# Fitting a nanobody to a bacterial acetyltransferase

A tryptophan sits in a loop of the [ribosomal protein bS18]-alanine N-acetyltransferase from a Pseudomonadota bacterium, closing a ring-rich stretch of tyrosine, phenylalanine and proline. This enzyme was the target for a 113-residue nanobody.

Target sequence: MREHDIPSVVAIERRCYDFPWSVAVFSDCLCVGYCCWTIFQSSDMAGYGIMTVAAQECHILNICVDLEFRRQGYAGTLLDRLLESAASNCAKTAYLEVRPSNRAALKLYIGAGFTQKSARPRYYPAQNGREDALVLRKQIGRQ

Starting nanobody: QVQLQESGGGLVQAGGSLRLSCAASGNLISPLDMGWYRQAPGKEREFVAAIDSRGGTSYADSVKGRFTISRDNAKNTVYLQMNSLKPEDTAVYYCASILFDYWGQGTQVTVSS

Folding the sequences together gives this model.
Amino acid sequence: MREHDIPSVVAIERRCYDFPWSVAVFSDCLCVGYCCWTIFQSSDMAGYGIMTVAAQECHILNICVDLEFRRQGYAGTLLDRLLESAASNCAKTAYLEVRPSNRAALKLYIGAGFTQKSARPRYYPAQNGREDALVLRKQIGRQ
Amino acid sequence: QVQLQESGGGLVQAGGSLRLSCAASGNLISPLDMGWYRQAPGKEREFVAAIDSRGGTSYADSVKGRFTISRDNAKNTVYLQMNSLKPEDTAVYYCASILFDYWGQGTQVTVSS
Repeated sequence: MREHDIPSVVAIERRCYDFPWSVAVFSDCLCVGYCCWTIFQSSDMAGYGIMTVAAQECHILNICVDLEFRRQGYAGTLLDRLLESAASNCAKTAYLEVRPSNRAALKLYIGAGFTQKSARPRYYPAQNGREDALVLRKQIGRQ
Repeated sequence: QVQLQESGGGLVQAGGSLRLSCAASGNLISPLDMGWYRQAPGKEREFVAAIDSRGGTSYADSVKGRFTISRDNAKNTVYLQMNSLKPEDTAVYYCASILFDYWGQGTQVTVSS
């Protein structure tokens, strides 16, 4: 992902979320050197992924695939690319946070070999109350 | 690694206001879900307010209408505006990031009757 990709990224973000990340959030991620990947079908952006790597861990912050490109393996390909980049940056463990109600994301992560590390009761904000936060973990690389 | 520092606590009369700040360092908070929690002496830590990375907010019933959580991503800071304070709001207030399970050291809020 480069600065000139951000308009296309934000367009996808706005289609995927009622309250999307702003241009400024994506720009900040690039500026501080987070791993920011885009995936294309030909010349069309299909999705993006954002993660941090520090202290031998990576934390996956956002994976999104545009509605018309779903169920074609792009989310899995993005996740694999992020984990490869994390391994190249000496990360040994990947973490992410997911709402139990996000069944599609949960299925993706479990299918990719993530397991539940913990649950945080009543910590997530929600429009209609609070729901648990699930923290998922995966060991990275061949050891 | 996010490091969190709370400030803005103190002693205030019932009905008064305080603004708590949570300054983060070592990482961005703009892509993170952040929250405020509190612990009174002899009680369990309880949820107060949360703000997600997309600006969605949630509040404990005991503080709705009185407290407002906000974020300033340019300053890497989360705020808790506390109005109409009551003696039962007396606690140590903690800022937290759920994903990293990081907690600040806390700031004392004391509301006198």

All structures and binding effects here were predicted by computation, and none was measured. Each design was made from the incumbent, the best design so far, and compared with it. Numbering is sequential along each chain and follows no antibody scheme.

## CDR2 and the tryptophan loop

R54Y replaced an arginine that formed a salt bridge with target Glu13 and lay against Tyr17, Phe19, Pro20 and Trp21. It left the nanobody a weaker predicted binder. No reliable pose emerged, probably because tyrosine could not supply arginine's combination of reach and positive charge.

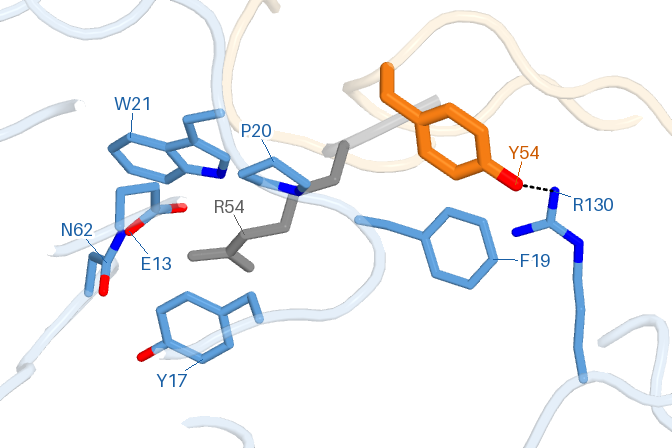
R54Y, with the old side chain gray, the new one orange, and target residues including Glu13, Phe19 and Trp21 blue. Each close-up shows one of several predicted models, with close polar atoms joined by dashes; a bond that most other predictions lack is treated as absent in the text.

The next design combined S53D, S58T and, in CDR3, I98D. Ser53 had hydrogen-bonded to target Trp21, Ser58 had touched target Pro125, and Ile98 had met target Arg120 and Tyr123. Introducing them brought a decline in predicted binding. The pose became uncertain, perhaps because the new carboxylates were costly to bury.

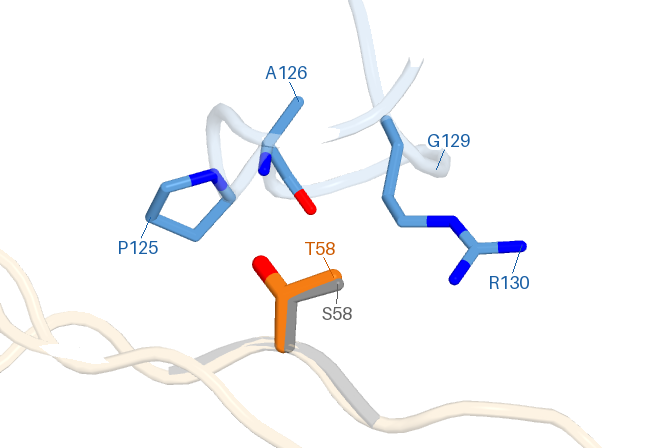
S58T laid onto the earlier pose, near target Pro125 and Arg130.

S53G removed only the side chain that rested on and hydrogen-bonded to target Trp21. The computed result was a loss relative to the incumbent. No dependable pose remained, suggesting that this small contact helped position CDR2.

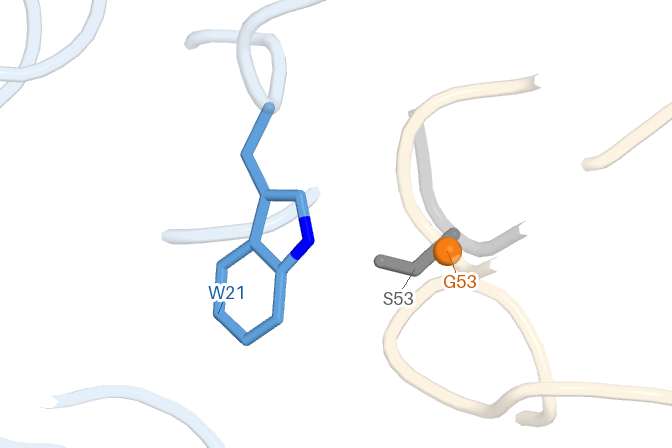
S53G beside target Trp21.

G56R put a long side chain where glycine had grazed target Pro125. It made the nanobody a stronger predicted binder and was carried forward. Arg56 settled against target Phe19, while binder Arg54 gained a hydrogen bond to that residue's backbone. Framework Phe47 moved from target Arg130 to Tyr123. The added contacts apparently outweighed repulsion between Arg56 and nearby target Arg99.

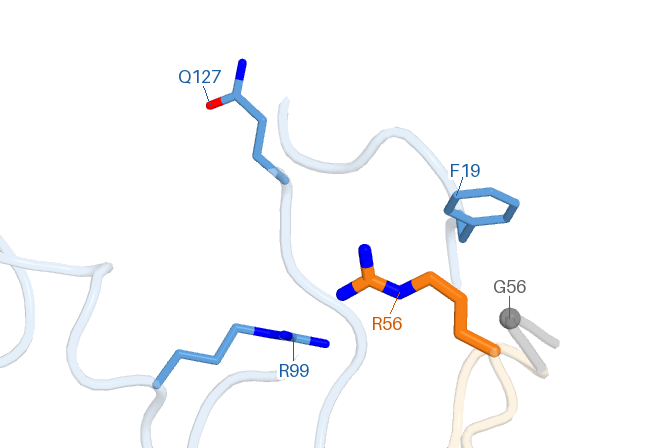
G56R with target Phe19, Arg99 and Gln127.

## CDR1 and the neighbouring loops

D33K reversed the charge of a CDR1 aspartate that sat near target Glu97 and hydrogen-bonded to target Tyr124. What followed was a decline in modelled binding. Lys33 touched Glu97 without forming a salt bridge, the Tyr124 contact vanished, and binder Ser58 lost its hydrogen bond to the backbone of target Tyr123. Relieving the repulsion seemingly did not repay those losses.

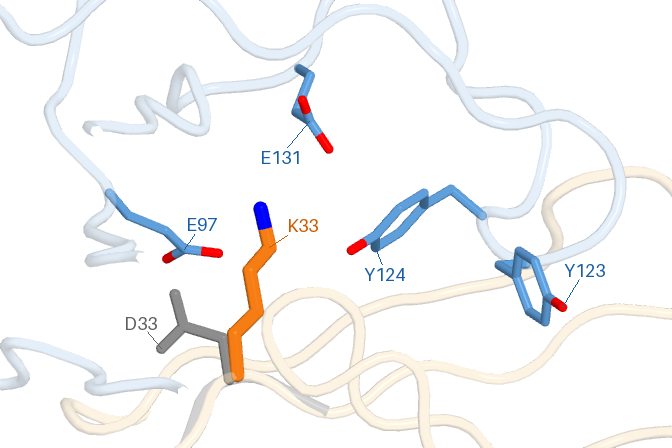
D33K among target Glu97, Tyr123 and Tyr124.

R56T, T57V and Y59D all altered CDR2, where Arg56 lay on target Phe19, Thr57 brushed target Pro125, and Tyr59's backbone hydrogen-bonded to target Arg130. Predicted binding fell below the incumbent's. Positions 57 and 59 kept their contacts, but Thr56 met Pro125 instead of Phe19, and binder Arg54 lost its bond to Phe19's backbone. A looser hold on Phe19 was the likeliest cause.

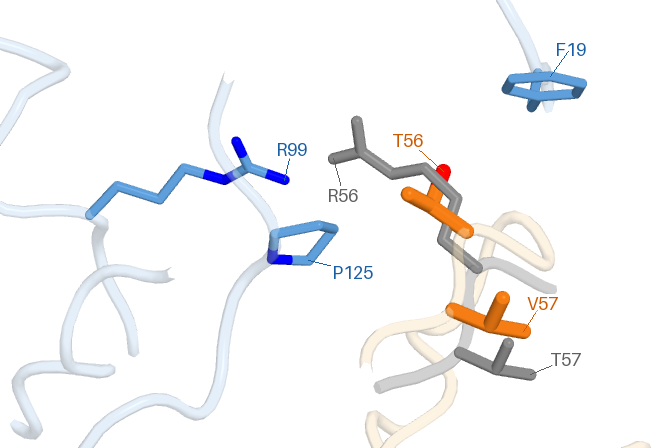
R56T and T57V near target Phe19, Arg99 and Pro125.

P31G, G35V and T57N came next. Pro31 had nestled among target Trp21, Cys29 and Leu61, while Gly35 and Thr57 had skimmed target Tyr123 and Pro125, respectively. The mutations left a much weaker predicted binder, with no convincing pose. Losing proline's rigidity and nonpolar surface plausibly mattered, though its effect was not isolated.

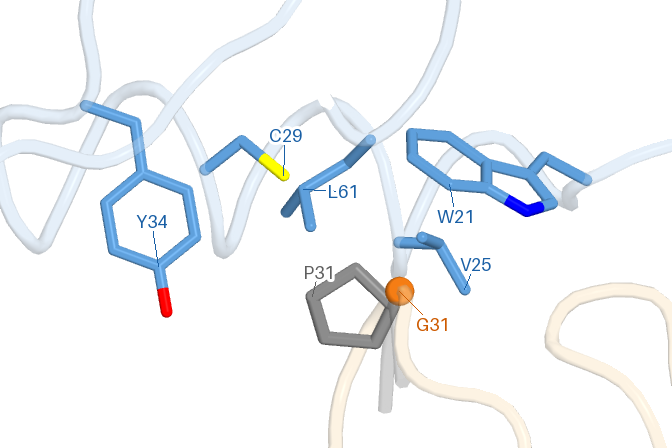
P31G with target Trp21, Cys29 and Leu61.

R56L, Y59G and F100W changed the contacts with target Phe19 and Arg130, along with a CDR3 ring resting on target His59 and Leu61. Together they brought a drop in computed binding. Leu56 still touched Phe19, but Gly59 lost the hydrogen bond to Arg130, Trp100 exchanged target Leu61 for Thr52, and binder Leu99 left target Tyr95. Any of these could have contributed.

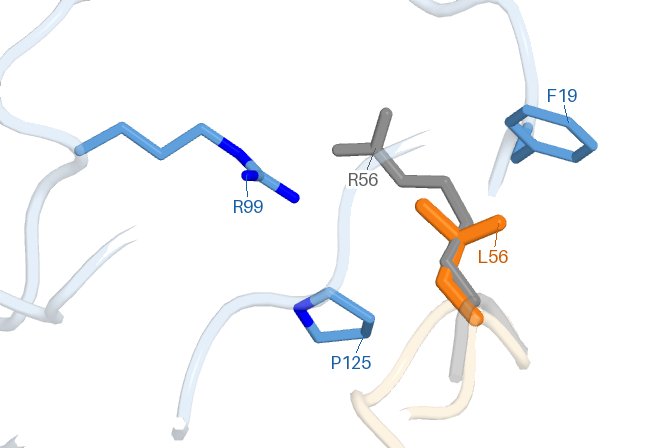
R56L beside target Phe19, Arg99 and Pro125.

S30R, L32F and F100R replaced a serine lightly touching target Val25 and Asp28, a leucine against target Leu61, and the phenylalanine on target His59 and Leu61. The prediction was a loss against the incumbent. The nanobody could not be placed reliably, possibly because added charge and bulk suited the nonpolar surface around Leu61 poorly.

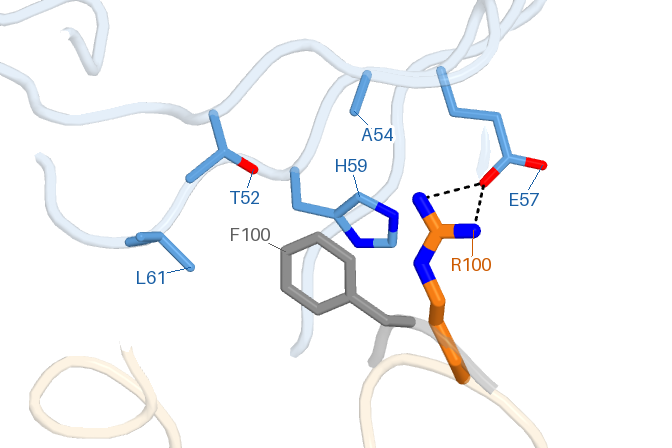
F100R near target Thr52, His59 and Leu61.

L28F, S30Y and R56T altered Leu28, which lay against target Asp28, Val32 and Tyr34, as well as Ser30 near target Val25 and Arg56 on target Phe19. They left the nanobody a far weaker binder in the model. With no trustworthy pose, crowding of the target helix by the new rings remained a guess.

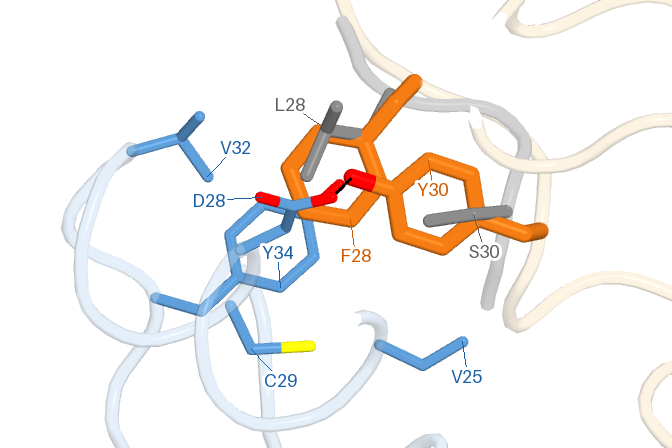
L28F and S30Y with target Val25, Asp28, Val32 and Tyr34.

## Around target Glu97 and Tyr123

I98T made a polar residue of the CDR3 isoleucine that contacted target Arg120 and Tyr123. Introducing it lowered predicted binding. Thr98 kept both contacts and added hydrogen bonds to target Glu97 and, through its backbone, Arg120, while binder Phe47 returned from target Tyr123 to Arg130. These contacts did not readily explain the decline.

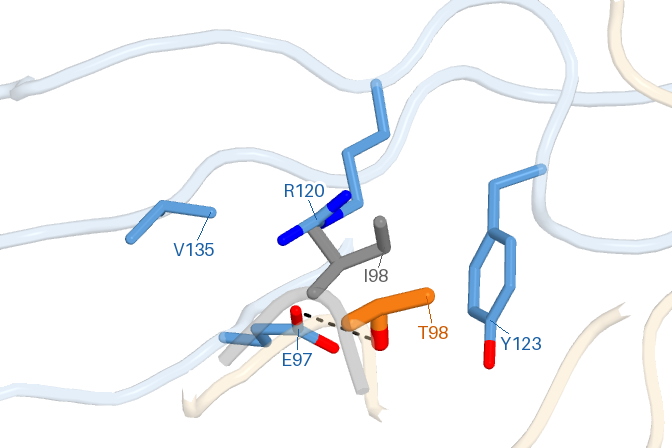
I98T among target Glu97, Arg120 and Tyr123.

S58I replaced a serine that touched target Pro125 and hydrogen-bonded to the backbone of target Tyr123. Computed binding came out below the incumbent's. Ile58 spread across target Tyr123, Tyr124, Pro125 and Arg130, but the hydrogen bond was gone, and binder Leu99 left target Tyr95. Broader contact apparently did not compensate.

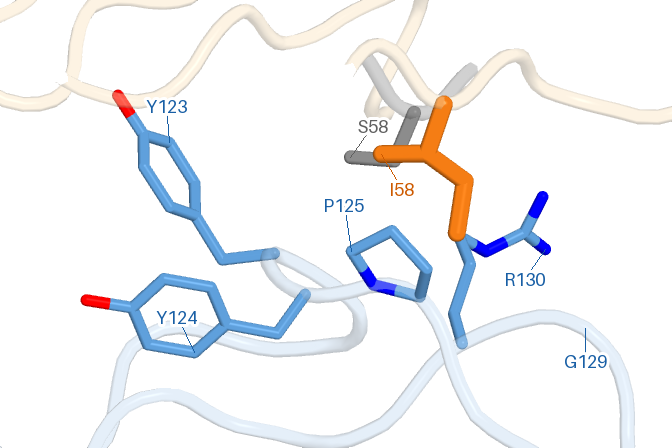
S58I with target Tyr123, Tyr124, Pro125 and Arg130.

D33R, R56G and T57E changed the residues that bonded to target Tyr124, covered target Phe19 and grazed target Pro125, respectively. They produced a much weaker predicted binder, lacking a credible pose. Giving up Arg56 probably contributed, although the new charges might also have hurt.

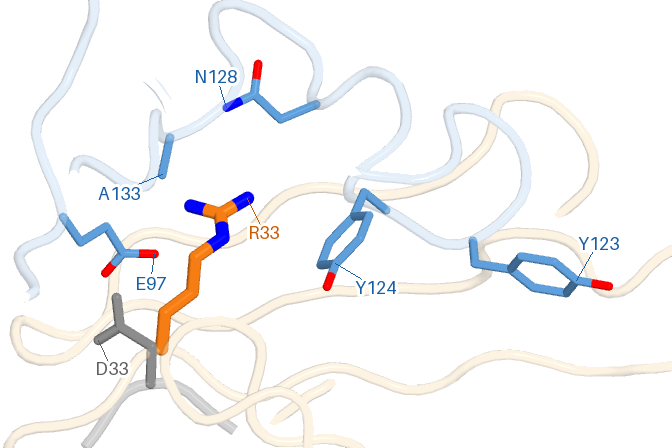
D33R near target Glu97, Tyr123 and Tyr124.

## Across the site, from the target helix to Glu97

L28P, D33K and T57A were combined next. Leu28 had touched target Asp28, Val32 and Tyr34, Asp33 had bonded to target Tyr124, and Thr57 had brushed target Pro125. Introducing them improved predicted binding, and this design became the incumbent.

The pose shifted, and Lys33 now formed a salt bridge with target Glu97. Pro28 stayed on target Asp28 and Val32, binder Ser30 gained a hydrogen bond to Asp28, and Ala57 made no lasting contact. Hydrogen bonds from binder Asn27 and Ser58 were lost. Since D33K alone had been unfavorable, its companions probably allowed a geometry in which the charges could pair.

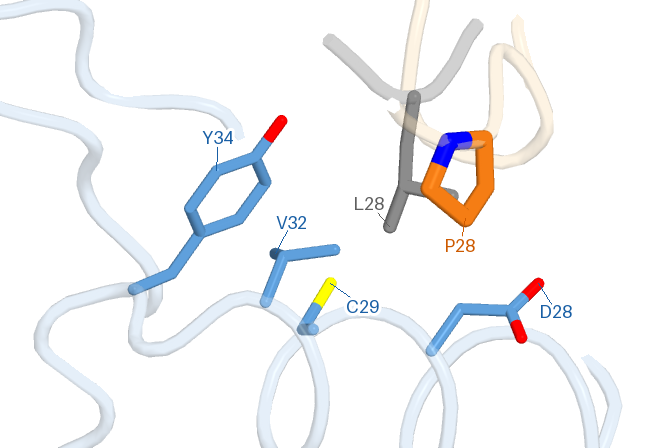
L28P beside target Asp28, Val32 and Tyr34.

K33N, R56G and I98T replaced the lysine paired with target Glu97, the arginine against target Phe19 and Arg99, and an isoleucine now only skimming target Glu97 and Tyr123. The modelled result was a loss relative to the new incumbent. In another shifted pose, Asn33 and Thr98 both hydrogen-bonded to Glu97, but Gly56 held nothing, and binder Arg54 lost hydrogen bonds to target Phe19 and Asn62. The new bonds seemingly could not replace the salt bridge and CDR2 contacts.

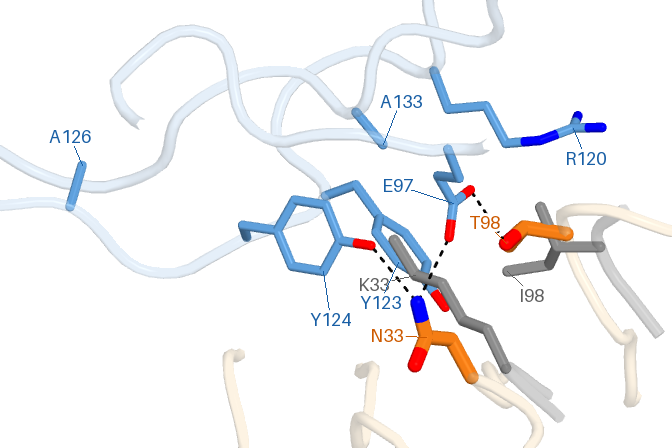
I98T and K33N with target Glu97, Arg120, Tyr123 and Tyr124.

S30T, L99R and D101T changed the serine bonded to target Asp28, a leucine against target Glu97, and an aspartate just reaching target Arg120. They left a far weaker predicted binder. Arginine near Glu97 might have looked complementary, but no reliable pose emerged to explain the outcome.

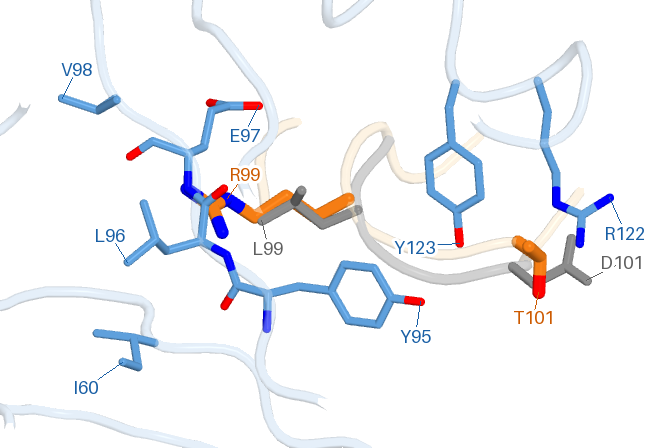
L99R and D101T laid onto the earlier pose, near target Glu97, Arg122 and Tyr123.

S58I was then tried again, with Ser58 now making no steady target contact. It brought essentially no shift in predicted binding, and the incumbent stayed. Ile58 only grazed target Gln127 and Asp132. The mutation was probably tolerated because this serine no longer had a hydrogen bond to lose.

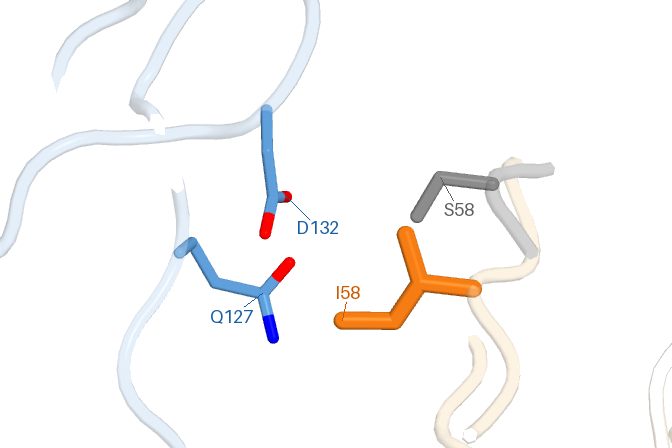
S58I near target Gln127 and Asp132.

L32W, I98T and L99Q replaced Leu32 on target Leu61, Ile98 at the edge of target Glu97 and Tyr123, and Leu99 against Glu97. The computed result was a large gain over the incumbent, and all three were kept. Trp32 hydrogen-bonded to target Tyr34, Thr98 had no persistent contact, and Gln99 lightly touched target His59, Leu61 and Glu97. The new hydrogen bond and a more polar CDR3 might both have helped, but no design separated their contributions.

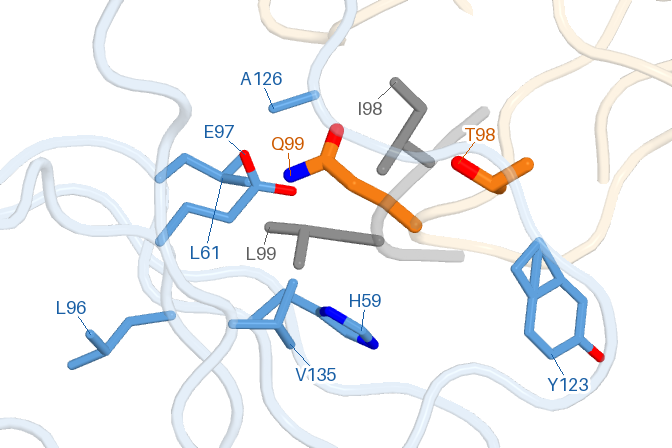
L99Q and I98T with target His59, Leu61, Glu97 and Tyr123.

## The whole interface

That last design was the best overall, with a confidently modelled interface and far better predicted binding than the start. It carried L28P, L32W, D33K, G56R, T57A, I98T and L99Q.

Final nanobody: QVQLQESGGGLVQAGGSLRLSCAASGNPISPWKMGWYRQAPGKEREFVAAIDSRGRASYADSVKGRFTISRDNAKNTVYLQMNSLKPEDTAVYYCASTQFDYWGQGTQVTVSS

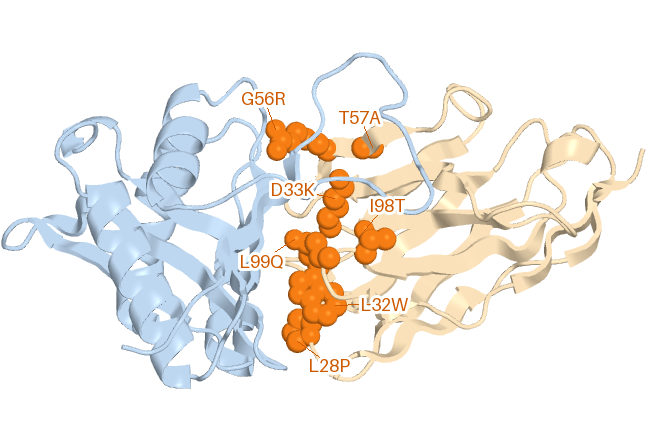
The final complex, with the target pale blue, the nanobody pale orange, and side chains that differ from the start as orange spheres.

The predictions favored a CDR2 fitted to the target's aromatic loop: a small hydroxyl at 53 for Trp21, arginine at 54 to cover the rings and reach Glu13, and arginine at 56 against Phe19. In CDR1 they favored compact residues along the target helix, namely Pro28, Ser30 and Pro31, with Trp32 bonding to target Tyr34. In CDR3, Phe100 supplied a ring against target Thr52 and His59, while the best design had neutral polar residues at 98 and 99.

Some preferences depended on context. Binder Lys33 and Thr98 were each unfavorable alone and were kept only in combinations, and the Lys33 salt bridge was not among the final design's main contacts. The predictions argued against replacing binder Ser53, Arg54 or Arg56. Less certainly, because the mutations came in groups, they also disfavored glycine at 31, bulky residues at 28 and 30, and new charges at 98 to 100.